# Shaping a nanobody against a plant sialate O-acetylesterase domain

The target is a sialate O-acetylesterase domain-containing protein from flowering plants (Mesangiospermae), possibly just one domain of it.

Target sequence: MAARLLGMLPTVIFLLAGQSNMGGRGGATKGPWDGVVPPECAPSPRILRLSPDLHWEEAHEPLHAGIDVHNVLGVGPGMAFAHTLLSSSSTSGVIGLVPCAQGGTPIANWSRGTDLYDRMVTRARAATAATGASLGALLWYQGEADTIRREDAEVYAGRMEAMVRDVRRDLHMPDLLVIQVGIATGQGKFVDLVREAQRKVRLPRLRYVDAKGLPIANDYTHLTTPAQVRLGKMLAKAYLSTL

Starting nanobody: QVQLQESGGGLVQAGGSLTLSCAVSGLISRVFTMGWFRQAPGKEREFVAAIRIVVDYTYYTDSVKGRFTISRDNAKNTVFLQMNSLKPEDTAVYYCAAPTLADVPFLEDEELYDYWGQGTQVTVSS

In silico complex, binder last:
């Protein structure tokens, strides 16, 4: 028997890490996902994801299926990000997306030595080893969980700096581009404190994309499907501006 | 379907301690956030504490911080509320609750909790 693998491999790779708004809740805040996939999020043979089993496969919404476990998933920013890159004259290859997000997780659970940190590094290493492709950026959308306790909000900037430095060291990529999303909403009352901490993080090759003002679902925390498409485009613009 | 059953309530003198338990049955593999709520006579039900089981994240209302501890035993699918330094103001029916989603946007918002126990009475005498 001749088994034929669909043989495309990524030429550039992106880590998608953080919590529920990175994992994607578009169309999934009122019960099961509504199944609506905008054209900007459609599957493409030029957009792959790293599966839970560390294999490259065609990407489909919900992009974080099998990664952001124990949650109802919907549209996130990753597919629109990838489609926007493909529309650019600067991108001629195959986009590899590495879903790493887990809903409801404070930044402390992303410190070096934690399960989520280790999973992200393992997935990043597997993604690059198989392809020889470079890691274009870490896309980071997290912080809503750190708005619940004042002490978590107060130390957010230091924890974010430490996580980025550790990822760069462990991946041997001192210049890894990181695009941090400023949270639009929170899960507690210290949203402004976390947002200010996010603006104060100072590292080389760190970019800030502000999600404030994007349409929010009726759960007051999660971005709508149109908002996720807009966010994906904003992230792509931020990445492209560094090329 | 998920079913929740509280136990461990009773009468205790001020300054004393009680441990409440919430046993989870049914589709327990889908319960990864648990909250405790209470309702005193003549008052609206209020949030007490919650745990995000996947990451062991705990959160407490201000009036119980330092006195109450929420914890879990995944082997038995039970969540506990250890209540120390009890005050007459802690007198209430205590309910455990669980949402369908692990990533509840607002842990204190009772409308986001889909499954509720029948409640257990805690009475703190002066």
């Amino acid at each position: 028997m001749a088994a034929r693998l669909l043989g495309m491999l990524p030429t550039v790779i992106f880590l998608l890490a953080g919590q529920s708004n990175m994992g994607g809740r578009g169309g999934a805040t009122k019960g099961p996902w509504d199944g609506v996939v905008p054209p900007e999020c459609a599957p493409s043979p030029r957009i792959l994801r790293l599966s839970p089993d560390l294999h490259w496969e065609e990407a489909h919404e919900p992009l974080h299926a099998g990664i952001d476990v124990h949650n109802v998933l919907g549209v996130g920013p990753g597919m629109a990000f990838a489609h926007t890159l493909l529309s650019s004259s600067s991108t001629s290859g195959v986009i590899g997306l590495v879903p790493c997000a887990q809903g409801g997780t404070p930044i402390a659970n992303w410190s070096r030595g934690t399960d989520l940190y280790d999973r992200m590094v393992t997935r990043a290493r597997a993604a690059t080893a198989a392809t020889g492709a470079s890691l274009g950026a870490l896309l980071w959308y997290q912080g809503e969980a750190d708005t619940i306790r004042r002490e978590d909000a107060e130390v957010y900037a230091g924890r974010m700096e430490a996580m980025v430095r550790d990822v760069r060291r462990d991946l041997h990529m001192p210049d890894l581009l990181v695009i941090q999303v400023g949270i639009a909403t929170g899960q507690g009352k210290f949203v402004d404190l976390v947002r200010e901490a996010q603006r104060k993080v100072r590292l080389p090759r760190l970019r800030y994309v502000d999600a404030k003002g994007l349409p929010i679902a009726n759960d007051y925390t999660h971005l709508t499907t149109p908002a996720q498409v807009r966010l994906g485009k904003m992230l792509a613009k931020a990445y492209l501006s560094t090329l | 379907q998920v079913q929740l059953q509280e136990s461990g309530g009773g009468l205790v003198q001020a300054g004393g301690s009680l441990t409440l338990s919430c046993a989870v049955s049914g589709l327990i593999s889908r319960v990864f956030t648990m909250g405790w709520f209470r309702q005193a006579p003549g008052k609206e039900r209020e949030f007490v504490a919650a745990i995000r089981i996947v990451v062991d994240y705990t959160y407490y209302t201000d009036s119980v911080k330092g006195r109450f501890t929420i914890s879990r035993d995944n082997a038995k699918n039970t969540v506990f509320l250890q209540m120390n330094s009890l005050k007459p103001e802690d007198t209430a029916v205590y309910y455990c609750a669980a949402p369908t989603l692990a990533d509840v946007p607002f842990l204190e918002d009772e409308e986001l909790y889909d499954y509720w126990g029948q409640g257990t009475q805690v009475t703190v005498s002066s």

The site lies mostly in target loops, including H70 to V72, Q102 to P106, R149, Q187 and D219 to H222, with helices contributing residues such as N109, I148 and D152. Every structure and binding outcome here comes from computation rather than experiment. Each design modifies the current lead, the best nanobody so far.

## 1. F32->L

What happens when leucine replaces the binder's F32, in CDR1?

Result: Computed binding goes down, and the starting nanobody remains the current lead. F32 rests against target H70, whereas the leucine version cannot be placed with confidence. A flat ring may suit the histidine better than a branched chain does.

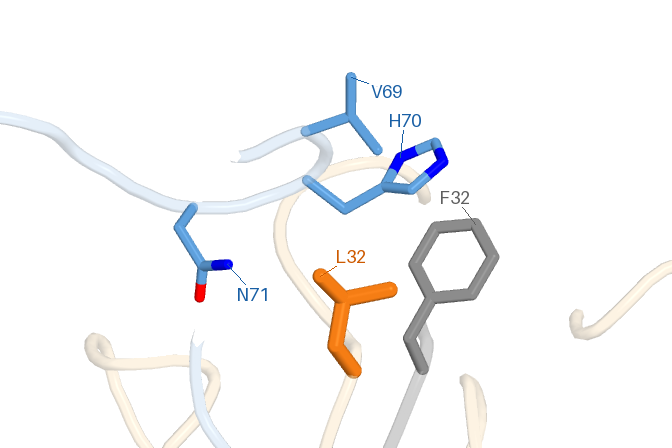
F32->L beside target V69, H70 and N71, with the old side chain gray, the new one orange and target residues blue. In every panel, a dashed line is a polar contact in that particular model; the text counts only contacts that most of the models share.

## 2. L101->E

How does glutamate fare in place of the binder's L101, in CDR3?

Result: It outperforms leucine in silico and is carried forward. E101 keeps leucine's contact with target V72, hydrogen-bonds to that residue's backbone and also meets N71. Binder A102 gains a backbone hydrogen bond with target H70, while binder D103 loses its salt bridge to target R25. Closer engagement of the H70 loop plausibly outweighs that loss.

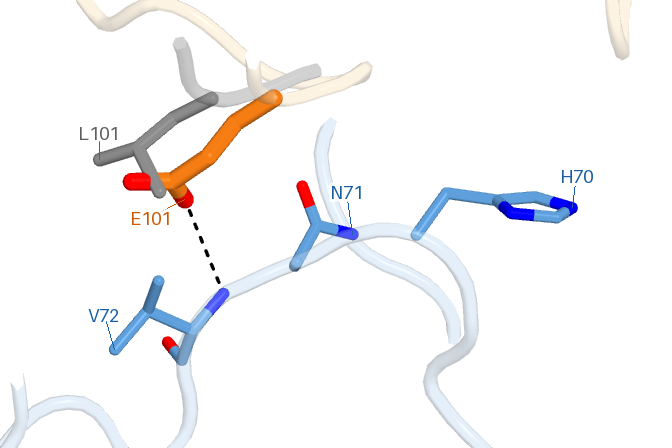
L101->E with target H70, N71 and V72.

## 3. R52->L

What does leucine do at the binder's R52, in CDR2?

Result: The change is predicted to weaken binding greatly, so R52 stays. Arginine lies against target G104 and hydrogen-bonds to its backbone and to Q187. The leucine variant has no reliable modelled arrangement, perhaps because it lacks arginine's reach and hydrogen-bond donors.

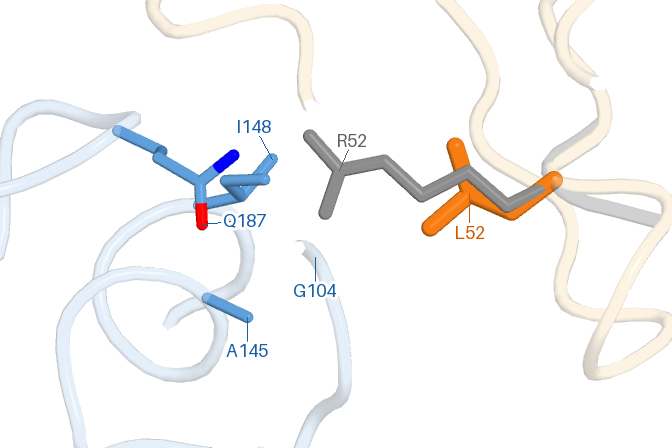
R52->L with target G104, A145, I148 and Q187.

## 4. Y57->R

How does arginine compare with the binder's Y57, in CDR2?

Result: Computed binding goes up, making this the current lead. Tyrosine lies against target I148 and R149; arginine instead touches P106 and forms a salt bridge with D152. Binder Y59 also picks up contact with target R149. These gains appear to offset placing R57 near the positive charge of R149.

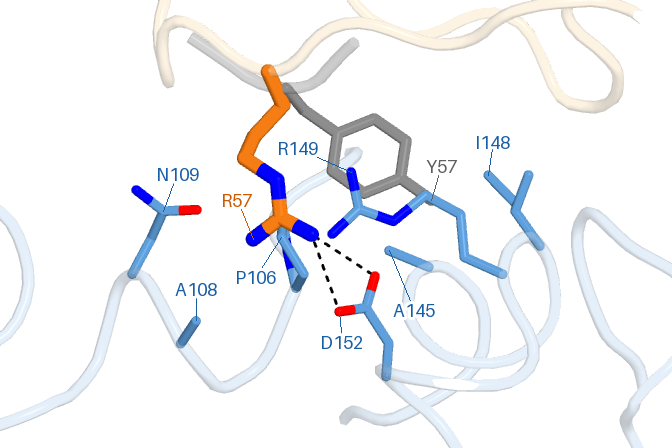
Y57->R with target P106, I148, R149 and D152.

## 5. Y59->Q

What follows when the binder's Y59, in CDR2, becomes glutamine?

Result: The design underperforms in silico by a wide margin and is dropped. Y59 covers target I148 and R149, and no trustworthy placement emerges with glutamine. The broad ring probably supplies packing that a flexible, polar amide cannot.

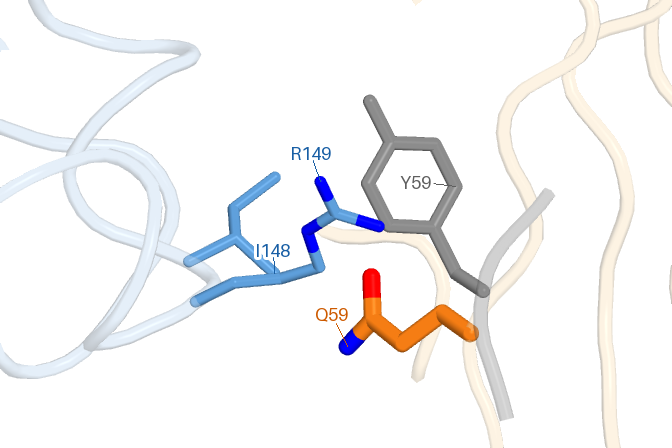
Y59->Q with target I148 and R149.

## 6. D103->F

What is the effect of phenylalanine at the binder's D103, in CDR3?

Result: Computed binding falls sharply, and D103 is retained. Aspartate nestles against target G103 and G104, hydrogen-bonds to Q187 and the G104 backbone, and bonds to N71 through its own backbone. The variant's geometry is uncertain, but a bulky nonpolar ring seems ill suited to this polar network.

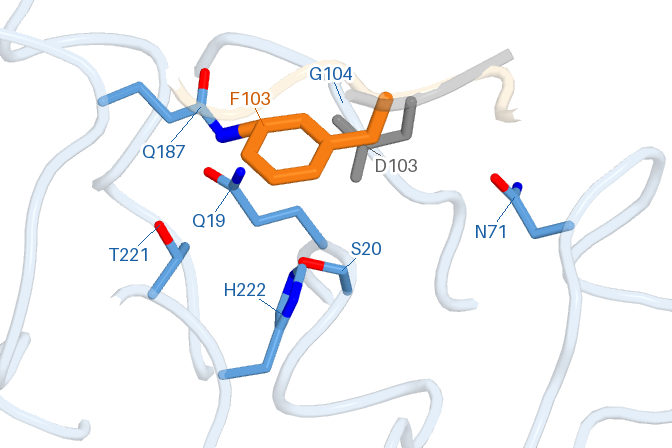
D103->F with target S20, N71, G104 and Q187.

## 7. V54->L

Does it matter if the binder's V54, in CDR2, becomes leucine?

Result: The change is predicted to strengthen binding and joins the current lead. Valine only grazes target H70 and Q102, while leucine settles against H70. Neighbouring binder V55 gains contact with target P106. The extra carbon likely closes a small gap.

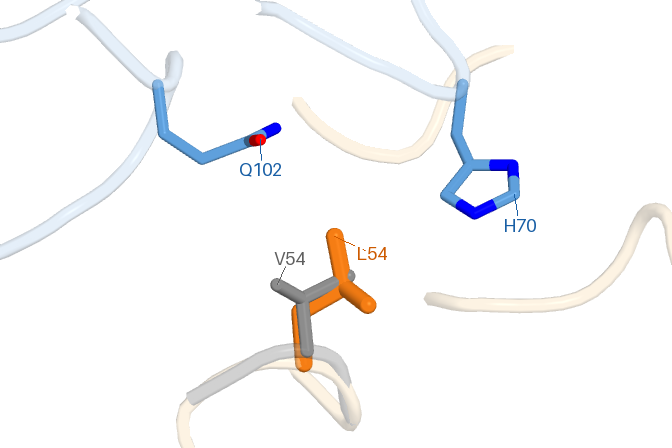
V54->L with target H70 and Q102.

## 8. F32->H

How does histidine perform at the binder's F32?

Result: Computed binding is about level, and the current lead keeps F32. Histidine preserves the packing against target H70 and adds a hydrogen bond to it, but binder V55 loses touch with target P106. The gain and loss may cancel, or having a ring may be what counts.

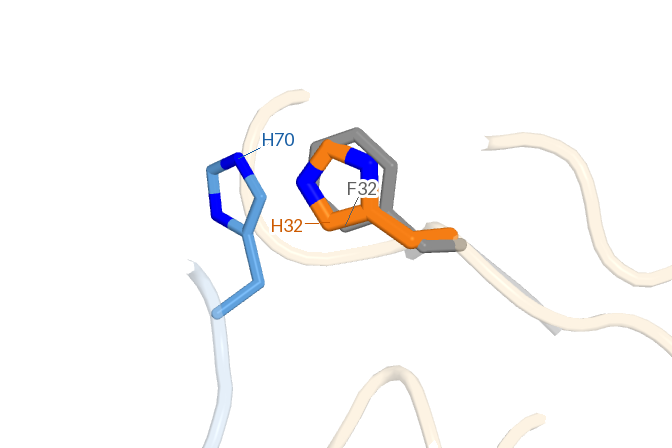
F32->H with target H70.

## 9. R57->F and V104->I

What happens when the binder takes phenylalanine at 57 in CDR2 and isoleucine at 104 in CDR3?

Result: The pair outperforms the current lead in silico, and both changes are kept. Position 57 gives up its contact with target P106 and salt bridge to D152, and rests on I148 and R149 without the like-charge pairing. I104 keeps valine's backbone hydrogen bond to target Q187. Uncharged packing at 57 could help, as could the larger side chain at 104, but neither change is tested alone.

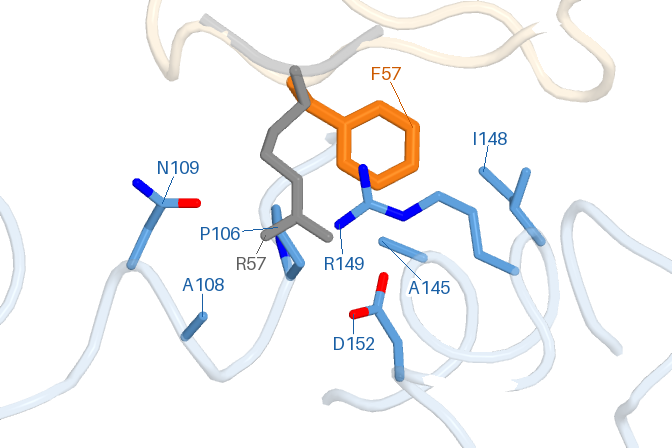
R57->F with target P106, I148, R149 and D152.

## 10. F57->Y and L107->I

What about tyrosine at binder position 57 together with isoleucine at 107, in CDR3?

Result: Computed binding goes down, so neither is adopted. Tyrosine still meets target R149, but trades I148 for P106 and a hydrogen bond to D152. Binder L107 brushes target I148, whereas I107 makes no lasting contact. Reduced coverage of I148 is a possible cause, and either change could contribute.

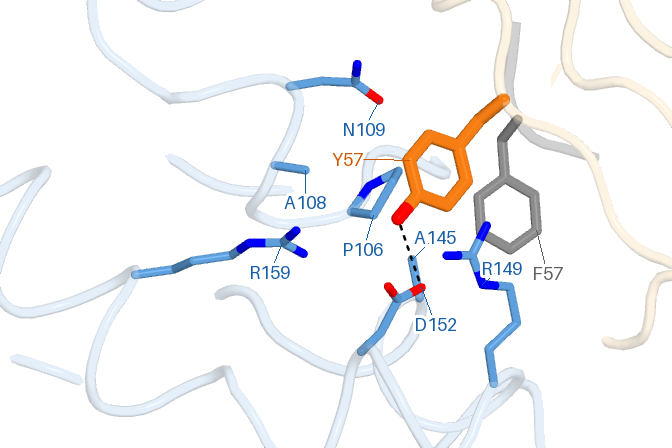
F57->Y with target P106, R149 and D152.

## 11. F32->Y

How does tyrosine compare with the binder's F32?

Result: The two perform about equally in silico, and F32 stays. Both rings lean on target H70, suggesting that the ring does the work and the hydroxyl adds little.

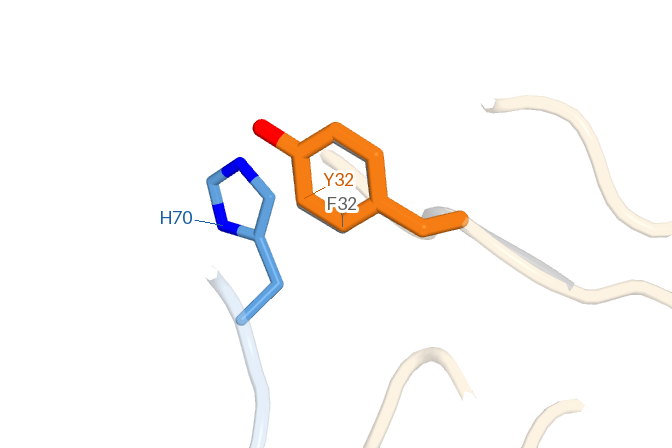
F32->Y with target H70.

## 12. V55->R

What does arginine do at the binder's V55, in CDR2?

Result: It is predicted to weaken binding and is set aside. In the current lead, valine touches target T105 and N109. Arginine keeps both, reaches L116 and forms a salt bridge with D115, yet binder L54 comes away from target H70. That loss, or the cost of restraining a long side chain, may exceed the gains.

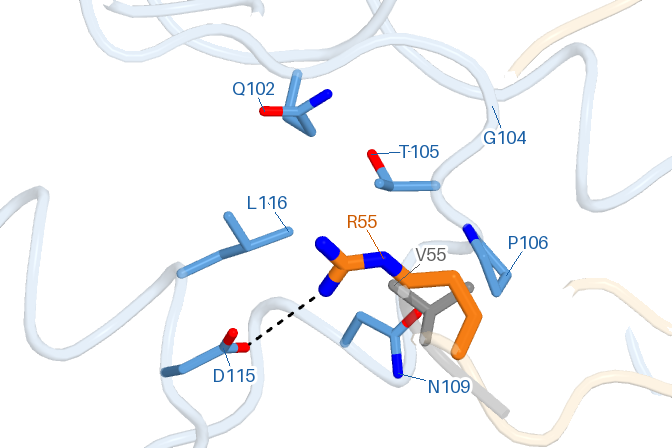
V55->R with target T105, N109, D115 and L116.

## 13. F32->G and A102->V

How does the binder fare with glycine at 32 in CDR1 and valine at 102 in CDR3?

Result: Computed binding drops steeply, leaving the current lead in place. G32 loses the ring's contact with target H70. V102 keeps alanine's packing and backbone bond with H70, but not its backbone bond to target N71.

Elsewhere, binder L54 shifts from target H70 to Q102, binder E101 stops touching target N71, and binder I104 loses its bond to target Q187. Binder D103 regains the salt bridge to target R25. A disturbed fit around H70 is a likely cause, though the effects of the two changes cannot be separated.

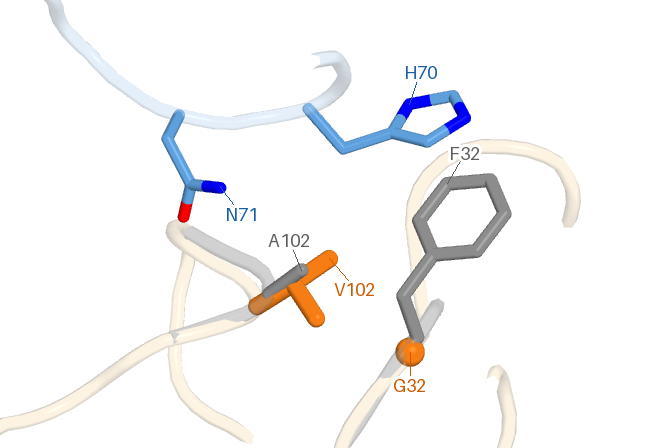
F32->G and A102->V with target H70 and N71.

## 14. I104->R

What follows when the binder's I104 becomes arginine?

Result: The design heavily underperforms in silico, so I104 remains. The backbone hydrogen bond from 104 to target Q187 disappears, and arginine sits near the positive target K30. Binder D103 leaves target G104 and gains contacts with R25, N71 and Q187, while binder E101 loses its hydrogen bond to target V72. Charge repulsion and a displaced CDR3 may both contribute.

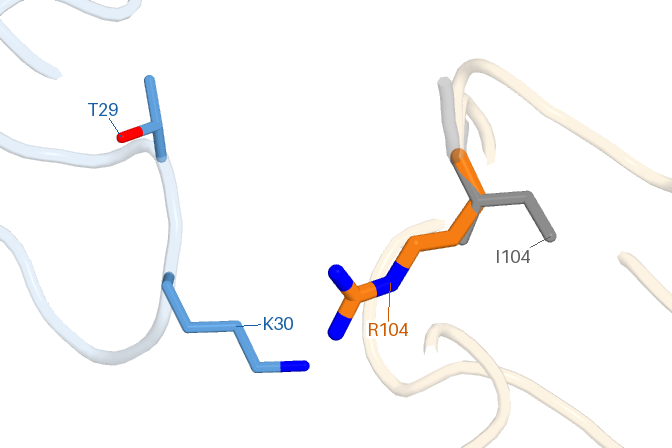
I104->R with target T29 and K30.

## 15. P105->D

What is the effect of aspartate at the binder's P105, in CDR3?

Result: Predicted binding weakens, and proline is kept. P105 sits against target D219. Aspartate hydrogen-bonds to target Q187 and touches T221, but brings a negative charge close to D219. Binder I104 loses its bond to target Q187, and binder F106 parts from target Y220. Repulsion and the loss of proline's rigidity are plausible reasons.

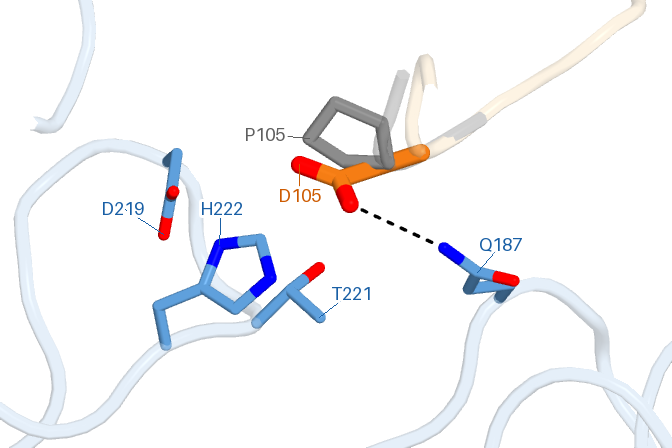
P105->D with target Q187, D219, T221 and H222.

## The final design

Design 9 is the best overall, carrying V54->L, Y57->F, L101->E and V104->I relative to the start. It far outperforms the starting nanobody in silico, and its interface is predicted with confidence.

Final sequence: QVQLQESGGGLVQAGGSLTLSCAVSGLISRVFTMGWFRQAPGKEREFVAAIRILVDFTYYTDSVKGRFTISRDNAKNTVFLQMNSLKPEDTAVYYCAAPTEADIPFLEDEELYDYWGQGTQVTVSS

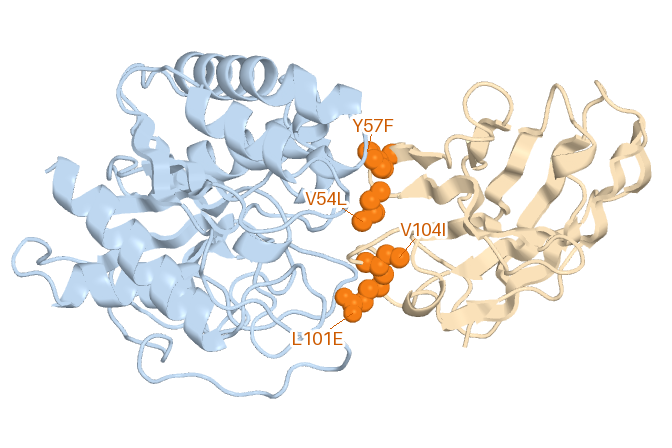
The final complex, with the target pale blue, the binder pale orange and side chains that differ from the start as orange spheres.

## What this target wants from a binder

Around target H70 to V72, the predictions favor a ring at binder position 32, where phenylalanine, histidine and tyrosine perform alike. They also favor leucine's reach at 54 and glutamate at 101 to bond with the target backbone, alongside the small A102.

At target G104 and Q187, the modelled interface relies on hydrogen bonds from binder R52 and D103. Over target I148 and R149, it favors the ring of binder Y59. The best design also pairs F57 with I104, although their separate contributions are unknown, and keeps P105 and F106 against target D219 and Y220.

The predictions disfavor nonpolar replacements at binder 52 and 103, loss of the ring at 32 or 59, and charges at 104 or 105 that face like charges on the target. Even a new salt bridge, as with arginine at 55, can accompany weaker computed binding, so judge each added contact alongside what the rest of the interface loses.